User: The target is the YHS domain protein from an Anaerolineales bacterium.

Target sequence: MSQLNLANNLAVHGYDVVAYFDNTPKVGDPVLSVEHGGAVYYFANADNKQRFEANPAQFVPAYGGWCAYAMSEGKQFDIDPRSFKIVNGRLHLFYDGVGGRTIDFWNESEVDRIKKAEAVWQNN

Starting nanobody, numbered sequentially: QVQLVESGGGLVQAGGSLRLSCAASGSVSTIISTGWYRQAPGKERELVAAIFPGLDLTYYADSVKGRFTISRDNAKNTVYLQMNSLKPEDTAVYYCAATSSIGLKDYWGQGTQVTVSS

Modelled complex:
Amino acid sequence: MSQLNLANNLAVHGYDVVAYFDNTPKVGDPVLSVEHGGAVYYFANADNKQRFEANPAQFVPAYGGWCAYAMSEGKQFDIDPRSFKIVNGRLHLFYDGVGGRTIDFWNESEVDRIKKAEAVWQNN
Amino acid sequence: QVQLVESGGGLVQAGGSLRLSCAASGSVSTIISTGWYRQAPGKERELVAAIFPGLDLTYYADSVKGRFTISRDNAKNTVYLQMNSLKPEDTAVYYCAATSSIGLKDYWGQGTQVTVSS
């Protein structure tokens, strides 16, 4: 089983991982793509693609693109690409579905959740 | 494939109690979350309470905190919503919804009517 949250090798449901750092999730264009670390990333424009190519590690989502809250509990949940937070310079993504928004639970205990999620991810 | 069946709705006087049940069948071991939603006439459907069995986590909307309790009976694959101190504003069709880990698909029950008379 892949450690990354991918759909047919596509990361983040095709959203532009660089755009999050401008605080605006944007759907990427399939013709503007980069393969990195076994995942395909789409970008909304050529500048974002170039920024990613220059330093992919800066922009890849934390915890393989799995929900950060669920990762703190040792589980892998898919995410809503519009539910995000930049934490310590890294893109964090969250489940948003019939159970509610896990970003809200994350925000209630963020420091503890970061420690738990980091510990779980490093032991993967 | 998950099927959800709600029961336990009905007519109750304000201040009374009801317990809703959401019985799950099929691939029940794949359920990662179960939520209770309600929709009052002329209003949008809203999440009332949710439970994530693998995370030991429950959620409640502010309007029901302290009055409603969500719980799960693993042996029966059933999620309950205990509704106490009911108000006329709680009148709605209540829906059970669950997400399966397989494909992250959502499943919905048919709904059960709760009517709270003043």

Every structure and every verdict on binding here comes from prediction rather than measurement.

What does Leu57Phe do in the binder's CDR2?

Advisor: It ranks lower than the start. Leu57 rests against the target's Tyr69 and Phe105, while the phenylalanine variant has no reliable pose. A rigid ring may fit poorly beside those two aromatics.

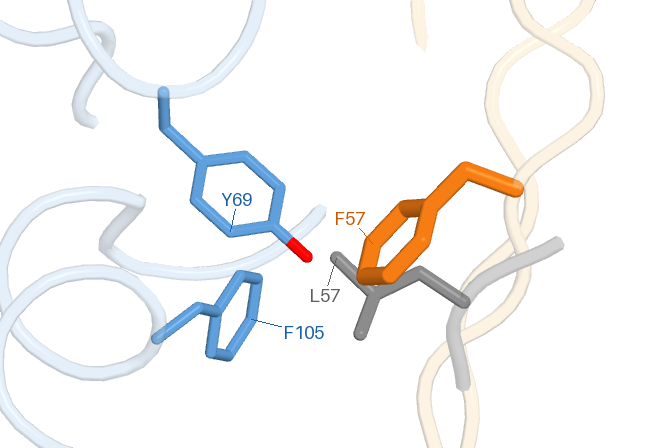
Leu57Phe, with the old side chain in gray, the new one in orange, and target Tyr69 and Phe105 in blue. Each close-up shows one of several predicted models, with close polar atoms joined by dashes; the text follows the consensus of the predictions, so the two can differ.

User: What about Phe52Tyr, in the same loop?

Advisor: That also ranks lower. Phe52 lies against target Tyr95 and Gly99, and with tyrosine the binder cannot be placed confidently. One possibility is that the added hydroxyl finds neither room nor a polar partner.

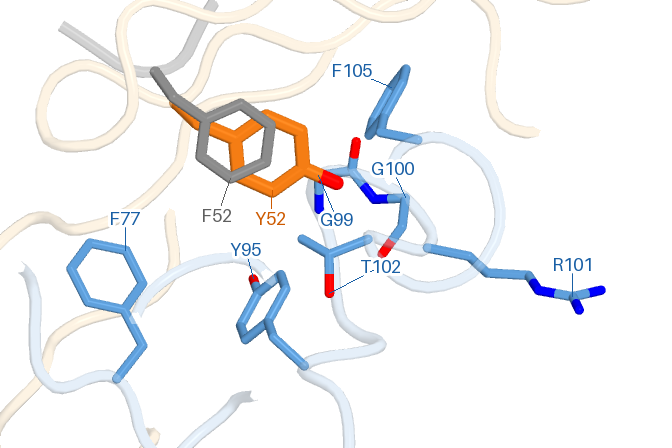
Phe52Tyr among target residues including Tyr95, Gly99 and Phe105.

User: And Ala97Trp, in CDR3?

Advisor: The design ranks lower, so the start remains the working design. Alanine's methyl group touches target Val98. Tryptophan yields no dependable pose, perhaps because its bulk holds the surfaces apart.

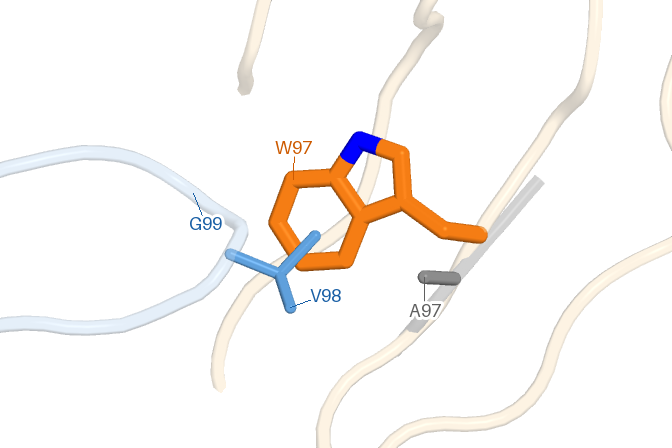
Ala97Trp beside target Val98 and Gly99.

User: How does Tyr59Val fare in CDR2?

Advisor: It ranks far higher and becomes the working design. Valine touches target Phe105 as tyrosine does, but contacts shift elsewhere. Binder Ser33 gains a hydrogen bond to the target backbone at Val98, and binder Tyr37 moves its own from Val98 to Gly99. Binder Leu47 replaces Ala50 against target Gly99, and binder Asp106 leaves target Val98. The smaller side chain may let the whole nanobody settle more favorably.

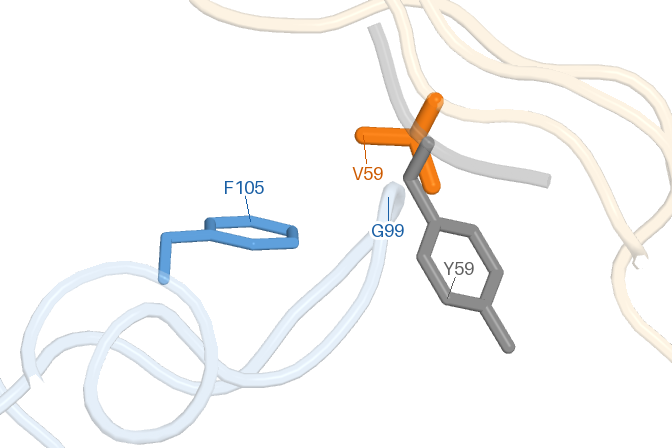
Tyr59Val with target Gly99 and Phe105.

User: What happens with Gly35Ile, in CDR1?

Advisor: This step ranks far lower. Gly35 only grazes target Val98, and isoleucine leaves the pose uncertain. Having no side chain, glycine probably leaves space that the target's loop needs.

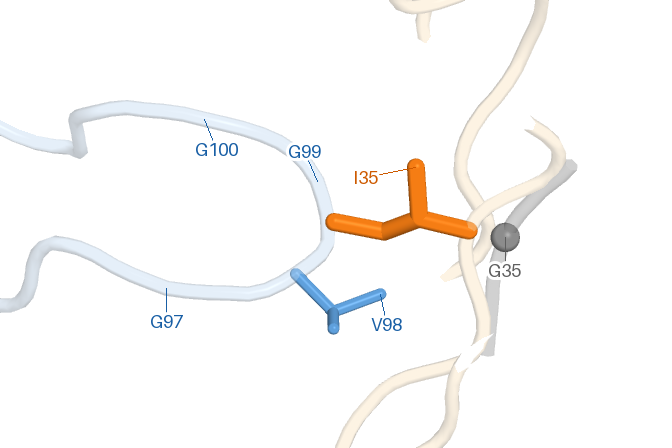
Gly35Ile, with the variant laid onto the earlier design's pose, near target Gly97 through Gly100.

User: And Ser33Asp, also in CDR1?

Advisor: It ranks higher and is carried forward. Serine hydrogen-bonds to target Tyr95 and the Val98 backbone. Aspartate keeps the Tyr95 bond, bonds to the Gly99 backbone instead, and presses against both partners. Its carboxylate may be a better acceptor for this loop's donors.

Elsewhere in the binder, Tyr37 bonds to the target's Val98 backbone again, Ala50 takes over from Leu47 at target Gly99, and Phe52 reaches target Phe105. Binder Thr99 loses its hydrogen bond to target Tyr95.

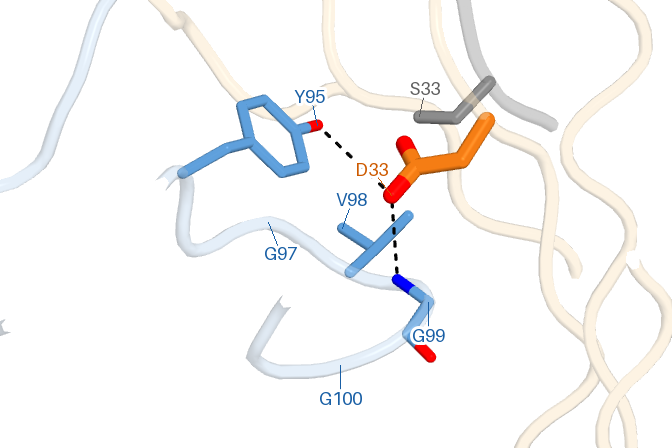
Ser33Asp with target Tyr95, Val98 and Gly99.

User: What does Leu104Phe do in CDR3?

Advisor: It ranks lower than the working design. Leu104 nestles against target Asp78, Ile79 and Tyr95, whereas phenylalanine keeps only Tyr95 and picks up target His13. Binder Phe52 also loses target Phe105, and binder Leu55 loses target Tyr69 and Glu73. This suggests that accommodating the ring pulls CDR2 out of position.

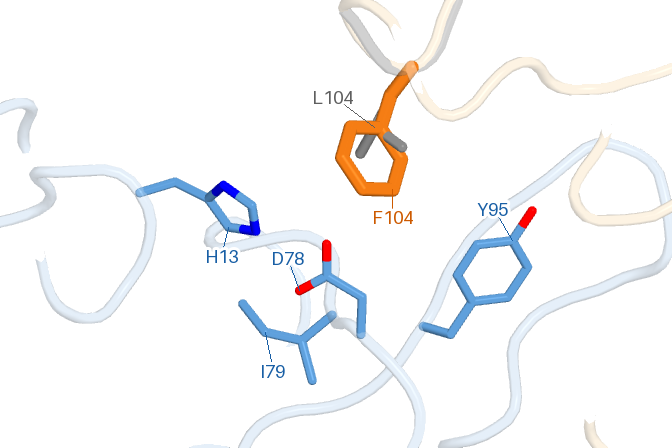
Leu104Phe, with the old binder laid onto the new pose, near target His13, Asp78, Ile79 and Tyr95.

User: How about Ala98Leu, in that loop too?

Advisor: The ranking is essentially unchanged, and alanine stays. Either residue merely brushes target Val98, so the extra carbons probably add little to the interface. Binder Asp33 gains contact with target Val98, and binder Leu57 with target Tyr69, without evident benefit.

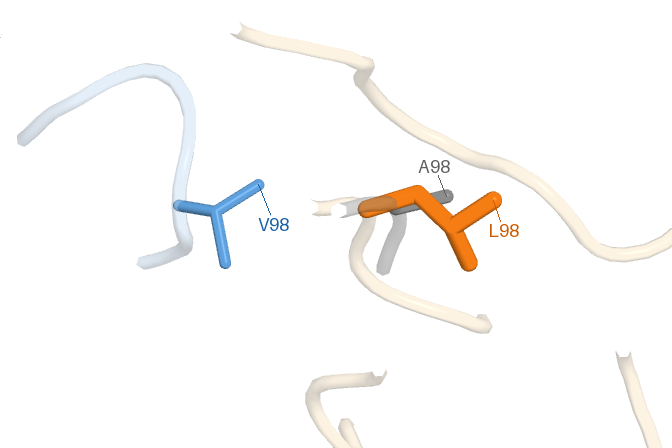
Ala98Leu near target Val98.

User: What comes of Leu104Pro?

Advisor: Proline ranks lower. Leucine's contacts with target Asp78, Ile79 and Tyr95 disappear, and nothing consistent replaces them. Taken with the phenylalanine result, this suggests the site prefers leucine's reach and flexibility to either ring.

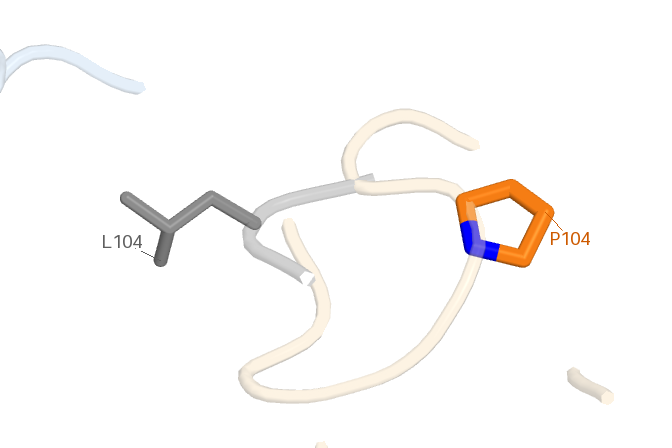
Leu104Pro, with the old binder laid onto the new pose and no target residue close enough to draw.

User: And Asp33Glu, back in CDR1?

Advisor: That change ranks far lower. Aspartate hydrogen-bonds to target Tyr95 and the Gly99 backbone, but glutamate gives no trustworthy pose. The charge is the same, so the extra methylene is the likely problem: short serine and aspartate both fit, while glutamate may overshoot.

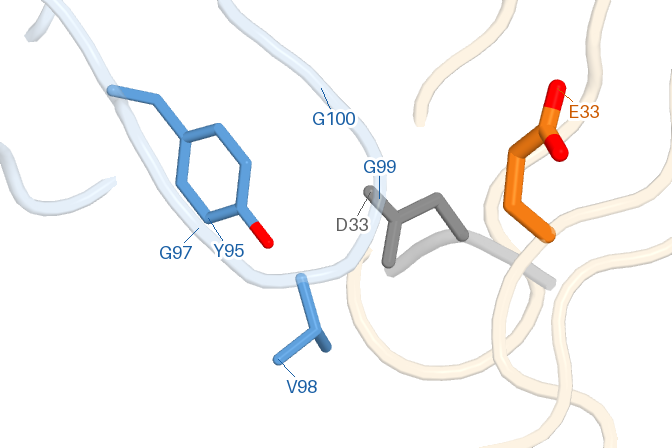
Asp33Glu beside target Tyr95 and Gly97 through Gly100.

User: Where does Phe52Leu, in CDR2, land?

Advisor: It ranks lower. Leucine retains target Tyr95 and Gly99 but misses Phe105. Binder Leu55, Thr99 and Leu104 also lose contact with target Glu73, Tyr95 and Asp78, respectively. New contacts, including a salt bridge from binder Asp56 to target Lys75, do not make up the difference. Since tyrosine also ranks lower, the position seems to favor an aromatic ring without a polar tip.

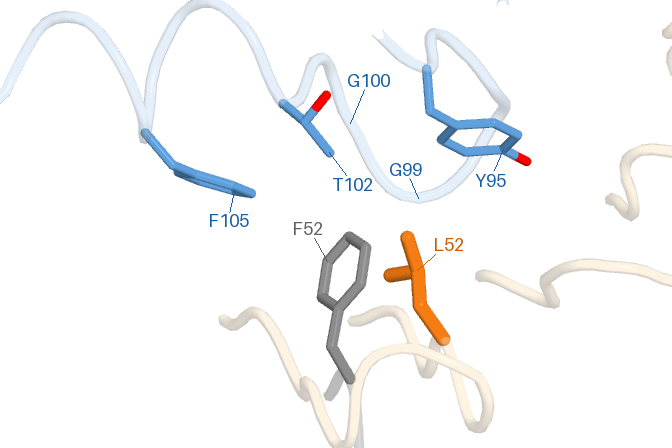
Phe52Leu with target Tyr95, Gly99 and Phe105.

User: What about Ala97Leu, in CDR3?

Advisor: The variant ranks far lower. Leucine touches target Val98 just as alanine does, and binder Asp33 gains contact there too, so the contacts do not explain the drop. Alongside the tryptophan result, it hints that this position needs to stay small.

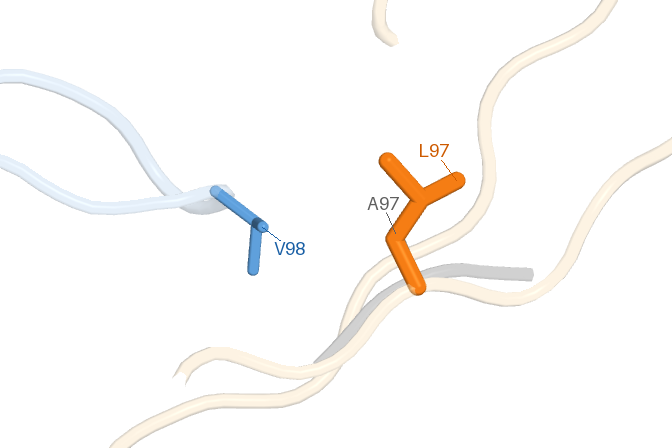
Ala97Leu next to target Val98.

User: How does nearby Thr99Ile do?

Advisor: Far lower is where it ranks. Thr99 sits against target Tyr95 and Gly97 and hydrogen-bonds to the Val98 backbone. With isoleucine, no convincing pose emerges. Both side chains are beta-branched, so the missing hydroxyl, the extra bulk or both may be responsible.

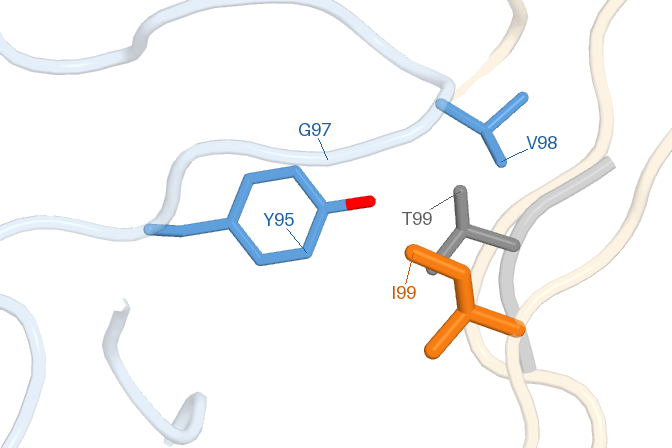
Thr99Ile with target Tyr95, Gly97 and Val98.

User: And Ile32Met, in CDR1?

Advisor: It ranks about level with the working design, which keeps isoleucine. Both side chains lean on target Phe77 and Tyr95, suggesting that this aromatic patch accepts different hydrophobic shapes. Binder Asp56 adds a backbone hydrogen bond to target Glu73, and binder Leu57 meets target Tyr69, with no clear gain.

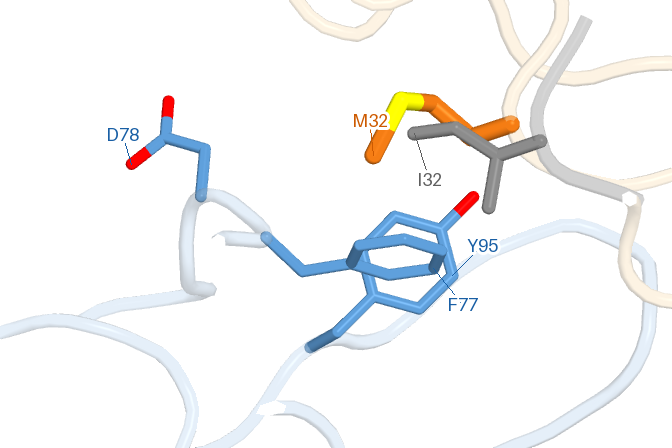
Ile32Met beside target Phe77, Asp78 and Tyr95.

User: What does Gly54Ala do in CDR2?

Advisor: This step ranks higher, and the change is kept. Glycine scarcely reaches target Lys75, whereas alanine fits against both Lys75 and Phe77. Its methyl group plausibly fills a small gap, and it may also steady the loop.

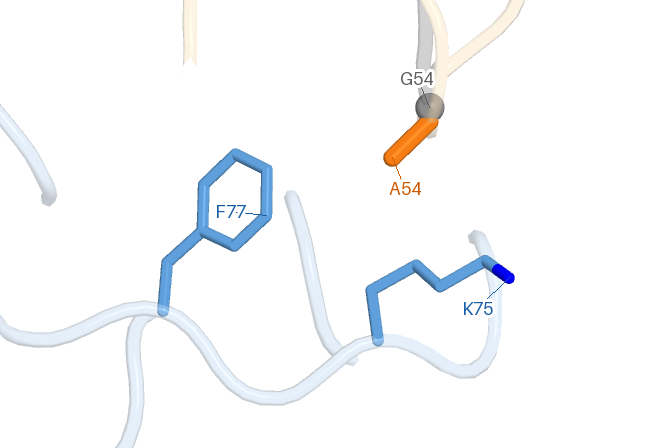
Gly54Ala with target Lys75 and Phe77.

User: Which design is best overall?

Advisor: The one carrying Ser33Asp/Gly54Ala/Tyr59Val. It ranks far higher than the start, and its interface is predicted with confidence.

Its sequence: QVQLVESGGGLVQAGGSLRLSCAASGSVSTIIDTGWYRQAPGKERELVAAIFPALDLTVYADSVKGRFTISRDNAKNTVYLQMNSLKPEDTAVYYCAATSSIGLKDYWGQGTQVTVSS

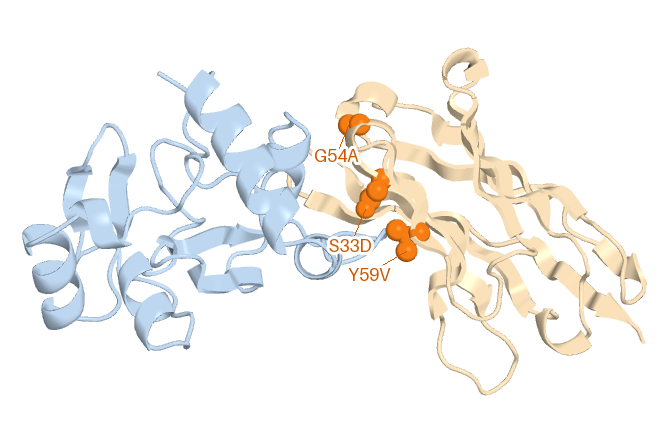
The whole final complex, with the target pale blue, the binder pale orange, and the side chains that differ from the start as orange spheres.

User: What does this target want from a binder?

Advisor: The predictions favor a close fit around the target's loop from Tyr95 to Gly100, where glycines leave the backbone accessible. On the binder, short polar Asp33 and Thr99 hydrogen-bond to that backbone, as does framework Tyr37. Tiny Gly35 and Ala97 appear to leave room for target Val98.

Around that core, they favor hydrophobic side chains of suitable size. Binder Phe52 spans target Tyr95, Gly99 and Phe105, and aliphatic binder Leu57 and Val59 also meet Phe105. Binder Ala54 and Leu55 cover target Lys75 and Phe77, with Leu55 extending to the helix bearing Tyr69 and Glu73. Isoleucine or methionine at binder position 32 suits target Phe77 and Tyr95, while binder Leu104 reaches target Asp78, Ile79 and Tyr95.

In the binder, the predictions argue against bulk at 35 or 97, a longer acid at 33, and isoleucine at 99. They also disfavor tyrosine or leucine at 52, phenylalanine at 57, tyrosine at 59, and phenylalanine or proline at 104. Stronger predicted binding here seems to depend on matching each side chain to its space while preserving hydrogen bonds to the target's backbone.